Mutations in an antibody Fv against a SunI-like protein from Oceanobacillus

The target is a sublancin immunity protein SunI-like PH domain-containing protein from Oceanobacillus, and the sequence used may be one domain of it. The site combines helical surface with a short stretch of strand and neighbouring loops.

Target sequence: MFDVKVIKEEDKIVIKWQLQKIKIPISEIMDVTNDESYAGEDKTANRIGYPYGTTDRIHIKTIKSNYIIYTSIGSVKEKILAFIENQH

Starting antibody Fv: VH: QVQLVQSGAEVKKPGASVKVSCKASGYTFIDYNIHWVRQAPGQGLEWMGRINPEDGETKYAPRLQDRVTMTRDTSTSTVYMELSSLRSEDTAVYYCARLADYLDDGYFIFAYWGQGTTVTVSS VL: DVVMTQSPLSLPVTLGQPASISCKSSQSVSPGLPHNTLNWFQQRPGQSPRRLIYKISNRASGVPDRFSGSGSGTDFTLKISRVEAEDVGVYYCMQRLRGLYTFGQGTRLEIK

In silico complex, binder last:
């Protein structure tokens, strides 16, 4: 079972899992949060990754849609924030 | 413990260049940008720019972009800031700084600062 | 280009009394956005700056609850409910916008 992959393409964050791919424009990201202390499950969020047996749940709030990333890679939030920091 | 240790004070003449170093420790060097902020005597803080130590990509304040160059050496976990064509108004304390950990709620705020390097430009 | 204007630039205060520092930005701040944030720093005499308030109103770790930040749009305020001797120093607002960081001129707080 493969974990998600998070990369940057130009002005977007691309999250890949198996055959799924989500592209999120960096300029549209409102907030990025991690862990179980996130109050209330966002049932409207687009989900990617395998929810069972993974250690982290990363919620990405955007202008358009919200996303939940299930992952055991502890650096995914840090990668996303670094991509935001490095945007022009 | 995150630590940023800067090179010592410099005295320069107008028209010269200065290169200040900032050695990082206590974290994975390539994971965070290093920023430079200066403070002229009796004046406020001025952001100069930042470098991504992973690939060396830089972003500079528009007022300084023609004179500032930032580089890094990943083998020594060191960032360098070089300011050319020095003028008397470049006399300042120069700080390197790093943002708070991205896991922190307060990301995108300077949490770790070097001790400062005094650069004096006089004839 | 962002311009940050602080007032007053010099603020003498009696110990135990409140202090209020204004910061105005030429560019509106969008609360909660990582791309466009408003922060405050404290610089004590002879020291490097230290973080104080992030995202307009959140206190950084180790900052006493007598410090508070507020505001929206282009107008922001830092308040100290009761000034203590250790609060002497210069206070800066800063806006991060599209990866650029702009500080205000600073407000020097002194004890009368």
């Amino acid at each position: 079972m493969f974990d998600v992959k998070v990369i940057k393409e130009e002005d977007k964050i691309v999250i890949k899992w198996q055959l799924q791919k989500i592209k999120i424009p960096i300029s549209e990201i409102m907030d990025v949060t991690n862990d179980e202390s996130y109050a209330g499950e966002d049932k409207t969020a687009n989900r990617i990754g395998y929810p069972y047996g993974t250690t982290d749940r990363i919620h990405i709030k955007t202008i358009k849609s919200n996303y939940i990333i299930y992952t055991s890679i502890g650096s995914v939030k840090e990668k996303i924030l670094a991509f935001i920091e490095n945007q022009h | 413990q995150v630590q940023l240790v800067q090179s010592g004070a410099e005295v320069k003449k107008p028209g010269a260049s200065v290169k200040v170093s900032c050695k990082a420790s206590g974290y994975t060097f390539i994971d965070y940008n290093i920023h430079w902020v200066r403070q002229a005597p009796g004046q406020g803080l001025e952001w100069m720019g930042r470098i991504n130590p992973e690939d060396g990509e830089t972003k500079y304040a528009p007022r300084l972009q023609d004179r500032v160059t930032m580089t890094r050496d990943t083998s020594t976990s060191t960032v360098y800031m070089e300011l050319s064509s020095l003028r008397s108004e470049d006399t300042a304390v120069y700080y390197c700084a790093r943002l708070a950990d991205y896991l922190d709620d307060g990301y995108f705020i300077f949490a770790y600062w070097g001790q400062g390097t005094t650069v004096t430009v006089s004839s | 280009d962002v311009v940050m204007t602080q007032s007053p630039l010099s603020l003498p205060v009696t110990l135990g009394q409140p202090a209020s520092i204004s910061c105005k930005s030429s560019q509106s701040v969008s609360p909660g956005l990582p791309h466009n944030t408003l922060n405050w720093f404290q610089q004590r005499p002879g020291q490097s700056p230290r973080r104080l308030i992030y995202k307009i109103s959140n206190r950084a770790s180790g900052v006493p609850d007598r410090f508070s930040g507020s505001g929206s749009g282009t107008d922001f305020t830092l308040k100290i409910s009761r000034v203590e001797a250790e609060d002497v120093g210069v206070y800066y607002c800063m806006q991060r916008l599209r990866g650029l960081y702009t500080f205000g001129q600073g407000t020097r707080l002194e004890i009368k």

Binder residues carry H: for the heavy chain or L: for the light chain, and target residues have no prefix. Numbering is sequential along each chain. Structures and binding changes alike come from a computational model's assessment of each variant, not from measurement.

In the starting model, the heavy chain's CDR-H3 loop lies against the target helix bearing E78, L81, A82, I84 and E85. The light chain's CDR-L1 loop covers the adjacent surface around I26, S27 and M30.

Trial 1. When it comes to L:Y101N, predicted binding to the target gets worse. The CDR-L3 tyrosine hydrogen-bonds to E85, whereas the asparagine variant cannot be placed reliably on the target. Asparagine can also donate a hydrogen bond, but it is probably too short to reach the same partner.

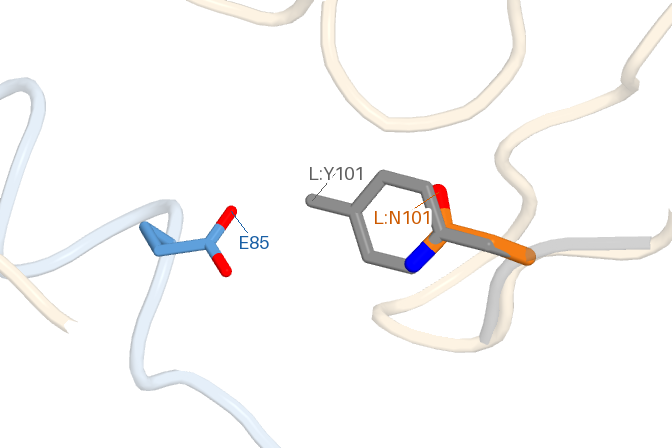
L:Y101N, laid onto the earlier design's pose near target E85, with the old side chain gray, the new one orange and the target blue. Only one of the repeated predictions is pictured each time, with dashes for its possible hydrogen bonds; only those that persist from model to model count as bonds in the text.

Trial 2. H:K59E, applied to the starting design, yields a looser predicted binder. The CDR-H2 lysine only grazes Q87 and H88, and the variant's binding position is uncertain. Reversing the charge may be unfavorable near a site that already carries E78 and E85.

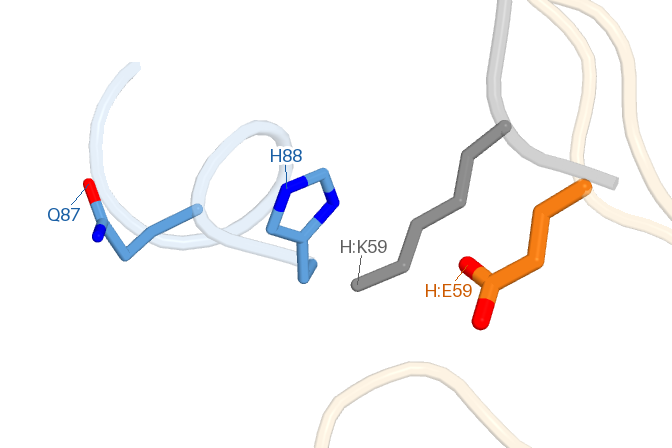
H:K59E beside target Q87 and H88.

Trial 3. The H:L99R variant's modelled grip on the target is looser than before. The CDR-H3 leucine rests against E85, and no dependable complex emerges with arginine. Although arginine could in principle pair with glutamate, its longer side chain may not fit here.

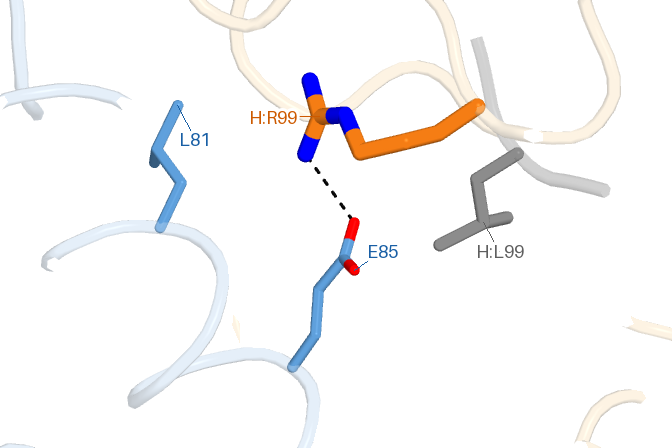
H:L99R with target L81 and E85.

Trial 4. L:G32R is evaluated for its effect on binding, and the prediction is unfavorable. The CDR-L1 glycine makes only glancing contact with M30, and the variant has no well-defined placement. Arginine may crowd the interface or restrict a loop shape that glycine allows.

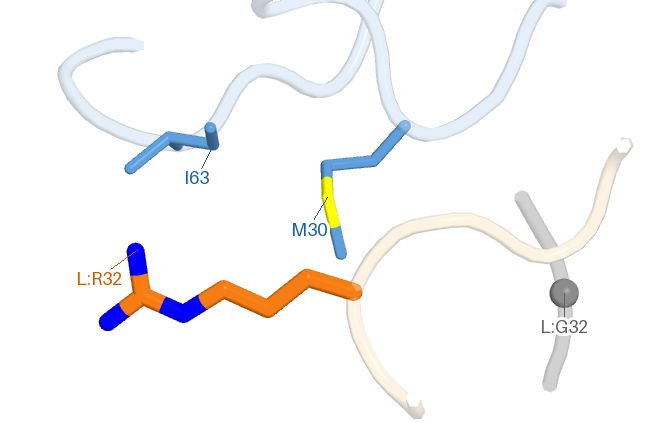
L:G32R, laid onto the earlier design's pose, with target M30 and I63.

Trial 5. With H:F108N, computed binding gets worse. The CDR-H3 phenylalanine lies across L81, I84 and E85, while the asparagine variant cannot be positioned with confidence. A small polar amide is probably a poor substitute for a ring covering this partly hydrophobic helix face.

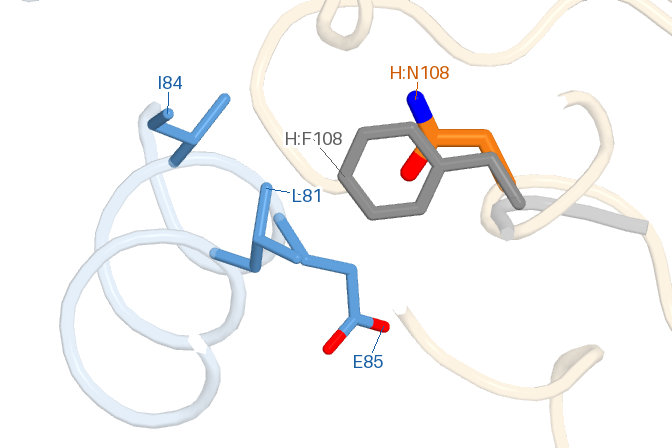
H:F108N with target L81, I84 and E85.

Trial 6. H:Y102S yields a binder expected to hold the target more loosely. The CDR-H3 tyrosine sits against E78, L81 and A82. The variant's contacts are uncertain, but serine is likely too small to span that stretch of helix.

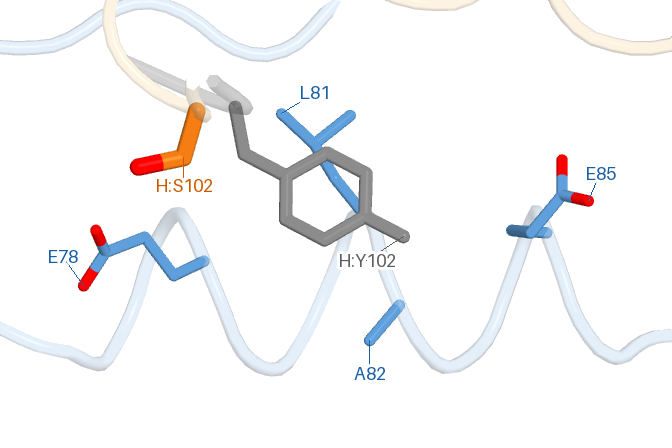
H:Y102S, laid onto the earlier design's pose, with target E78, L81, A82 and E85.

Trial 7. The H:L99I variant's predicted grip is looser than that of the running best, still the starting design. Leucine contacts E85, but isoleucine, like arginine, leaves the complex poorly defined. Isoleucine keeps the size and hydrophobicity while branching nearer the backbone, which suggests that shape matters here.

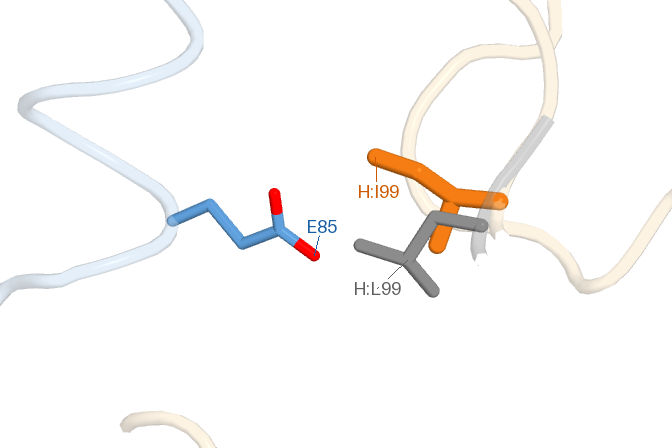
H:L99I beside target E85.

Trial 8. For L:P34I, the computed verdict on binding is strongly favorable. The CDR-L1 proline contacts M30 and I84. Isoleucine keeps these contacts, adds I29 and forms a backbone-to-backbone hydrogen bond with M30. Proline lacks a backbone NH, so replacing it plausibly lets the loop pair with the target's strand while the new side chain covers hydrophobic surface. This variant becomes the running best.

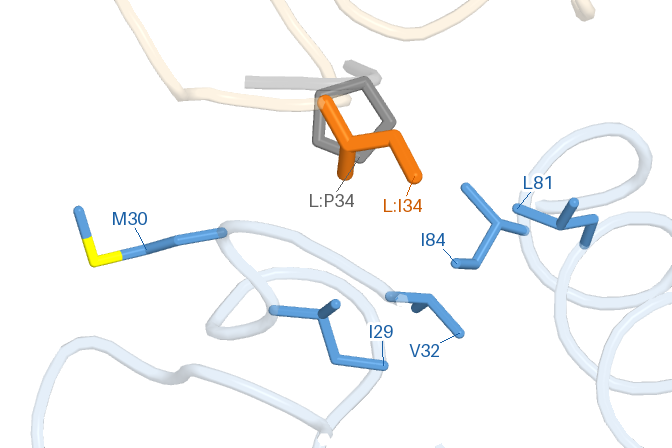
L:P34I with target I29, M30, V32, L81 and I84.

Trial 9. When it comes to H:E57D, predicted binding gets better. Either acid at this CDR-H2 position touches H88 and hydrogen-bonds to it, so the differences lie elsewhere. H:R50 gains a hydrogen bond to the N86 backbone, and H:K59 bonds to the Q87 backbone and settles against H88, although the salt bridge from L:K55 to D31 is lost. The shorter side chain may draw the loop closer to the target's tail. The mutation is carried forward.

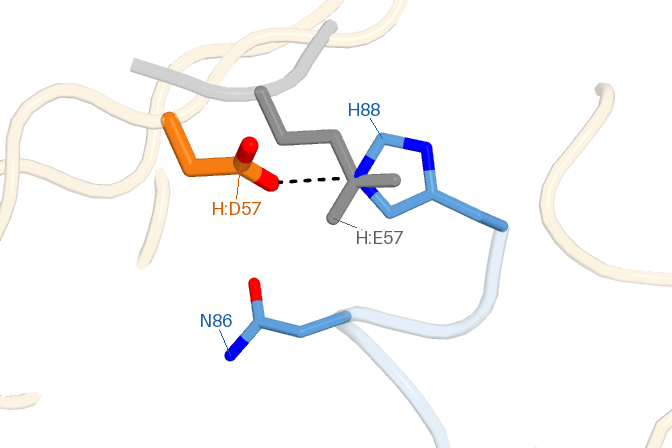
H:E57D with target N86 and H88.

Trial 10. H:K59T and H:Y107F, applied together, yield a much looser predicted binder. Threonine loses the lysine's bond to the Q87 backbone and only brushes H88. In CDR-H3, phenylalanine stays on L81 and adds contact with E85, but lacks the hydroxyl that bonds to D31. Either polar loss could be responsible, and the trial does not separate them.

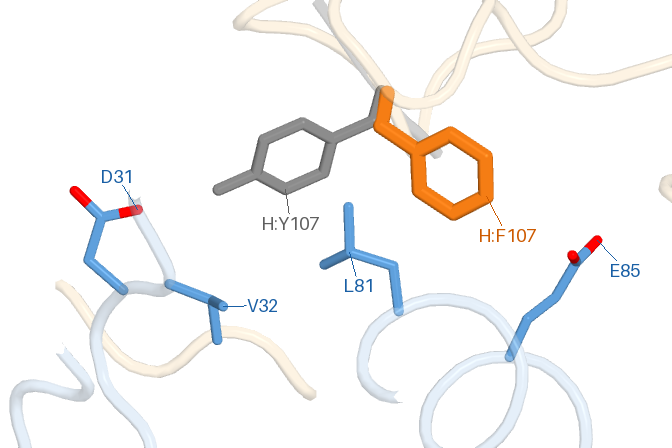
H:Y107F with target D31, V32, L81 and E85.

Trial 11. The H:Y102D variant's modelled grip is far looser than before. Tyrosine covers E78, L81 and A82, whereas aspartate makes no lasting contact. H:L103 shifts from E78 to K77, and H:K59 loses its hold on Q87 and H88. New bonds from H:Y107 to the V32 backbone and from L:K55 to D31 do not compensate. As with serine, lost reach is a likely cause, perhaps compounded by repulsion from E78 and E85.

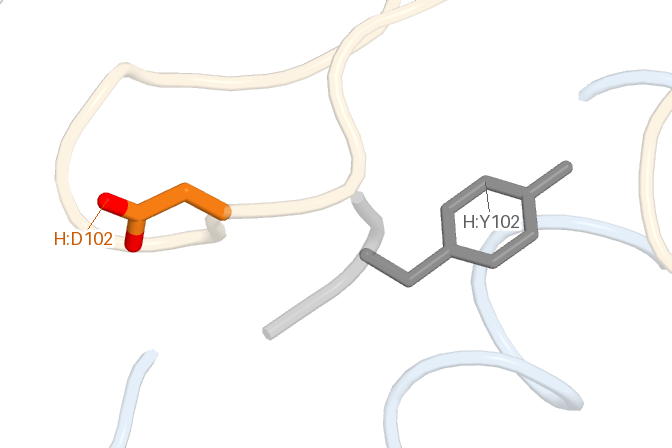
H:Y102D, with the old binder laid onto the new pose and no target residue close enough to draw.

Trial 12. H:Y102R and L:H35Q are evaluated together, and the predicted effect on binding is favorable. Arginine preserves the contacts with E78, L81 and A82 and adds a salt bridge to E85, so a long, positive side chain appears to suit this acidic helix. In CDR-L1, the histidine by now rests only on S27. Glutamine instead lies against I26 and I84 and hydrogen-bonds to Q87 and the I84 backbone. The salt bridge from L:K55 to D31 returns, while hydrogen bonds are lost from H:H35 to E85 and from H:R50 and H:K59 to the tail's backbone. Neither mutation can be credited alone, and both enter the running best.

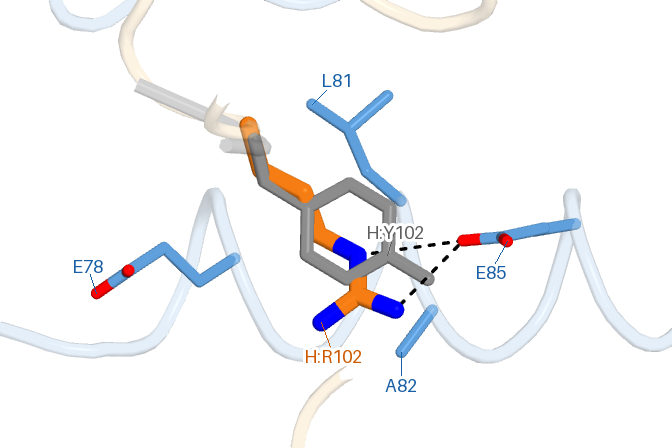
H:Y102R with target E78, L81, A82 and E85.

Trial 13. With L:K55Y, computed binding gets much worse. The CDR-L2 lysine forms a salt bridge with D31, while tyrosine finds no stable partner on the target. Losing the charge pair probably contributes, though it may not explain the whole drop, since trial 9 improves despite losing the same bridge.

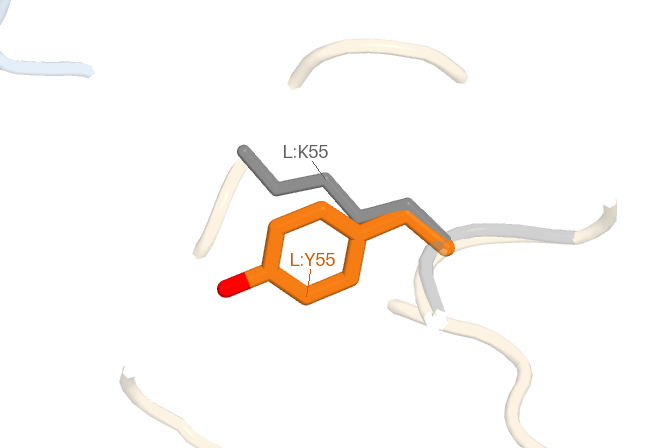
L:K55Y, with the old binder laid onto the new pose and no target residue near enough to show.

Trial 14. H:Y32N and H:N33E, both in CDR-H1, yield a binder expected to be far looser. H:Y32 only skims E78, whereas H:N33 hydrogen-bonds to E85 and N86, and the variant has no reliable placement. Putting an acid in place of a hydrogen-bond donor beside E85 is a plausible cause, but H:Y32N may also contribute.

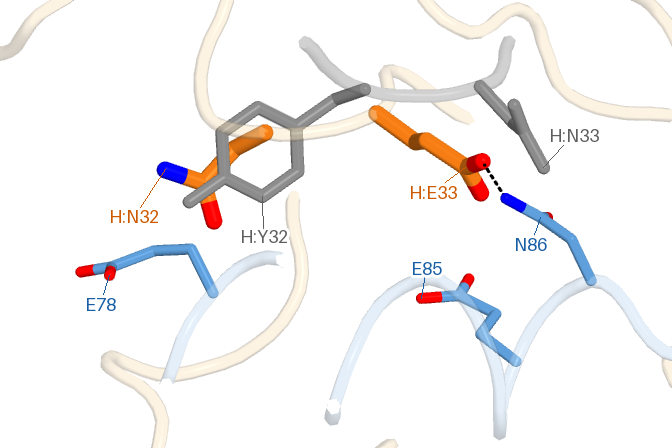
H:N33E and H:Y32N with target E78, E85 and N86.

Trial 15. The L:L33Y variant's predicted grip is looser than that of the running best. The CDR-L1 leucine lightly touches S27 through M30 and I63. Tyrosine bonds to the S27 backbone and presses on I29 and M30, and L:Q35 gains a bond to the I26 backbone. Meanwhile, L:I34 moves its backbone bond from I29 to M30 and its packing from I29 to D31, and H:F108 leaves L81. The larger ring seems to gain contacts at its neighbours' expense.

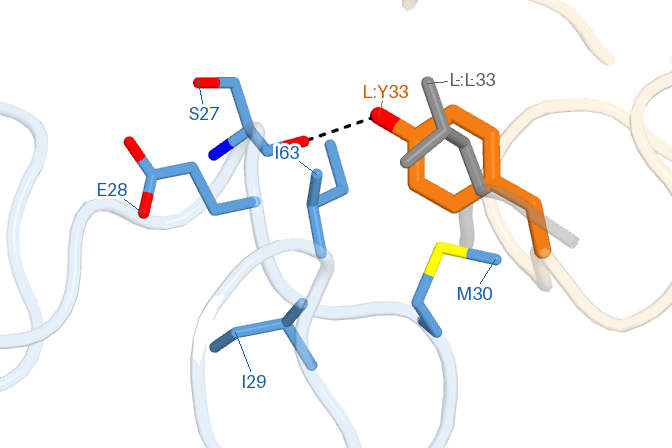
L:L33Y with target S27, E28, I29, M30 and I63.

Trial 16. For H:F108L, the modelled effect on binding is unfavorable. Phenylalanine spans L81, I84 and E85, but leucine reaches only E85. H:N33 also loses its bond to E85, and L:Q35 its packing against I84. Together with trial 5, this suggests that the ring's size and shape matter beyond hydrophobicity alone.

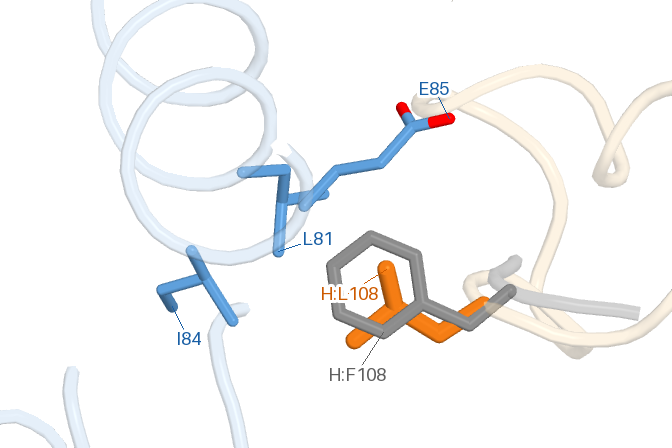
H:F108L with target L81, I84 and E85.

The best design overall is that of trial 12, carrying H:E57D, H:Y102R, L:P34I and L:H35Q. It is predicted to bind far better than the start, and its interface is modelled with confidence.

Final sequence: VH: QVQLVQSGAEVKKPGASVKVSCKASGYTFIDYNIHWVRQAPGQGLEWMGRINPEDGDTKYAPRLQDRVTMTRDTSTSTVYMELSSLRSEDTAVYYCARLADRLDDGYFIFAYWGQGTTVTVSS VL: DVVMTQSPLSLPVTLGQPASISCKSSQSVSPGLIQNTLNWFQQRPGQSPRRLIYKISNRASGVPDRFSGSGSGTDFTLKISRVEAEDVGVYYCMQRLRGLYTFGQGTRLEIK

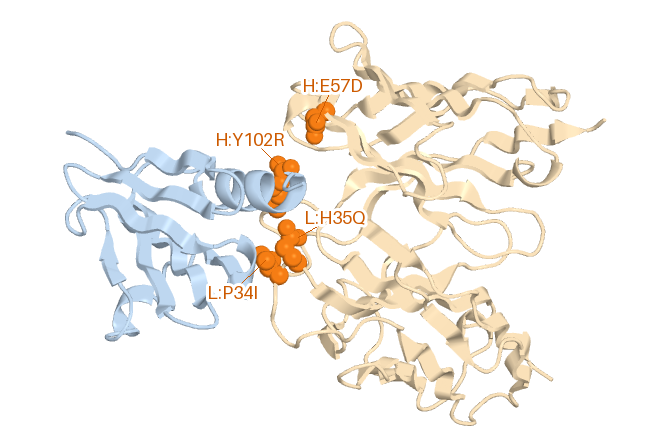
The final complex, with the target pale blue, the binder pale orange and the side chains that differ from the start as orange spheres.

On the target helix, the predictions favor broad side-chain coverage from CDR-H3. This means an aromatic ring at H:108 over L81, I84 and E85, leucine at H:99 against E85, and a large residue at H:102 across E78, L81 and A82. Arginine there also pairs with E85, although it is tested only alongside glutamine at L:35, which engages I26, I84 and Q87. Beside the strand, the clearest preference is isoleucine over proline at L:34, offering hydrophobic packing and a backbone free to hydrogen-bond.

Around this core, the favored designs keep polar partners: L:K55 and H:Y107 for D31, H:N33 for E85 and N86, and aspartate at H:57 for H88. The support for H:Y107 and H:N33 comes only from paired mutations. The predictions disfavor new acids at H:59 and H:102, smaller side chains at H:102, H:108 and L:101, and added bulk at L:32 and L:33.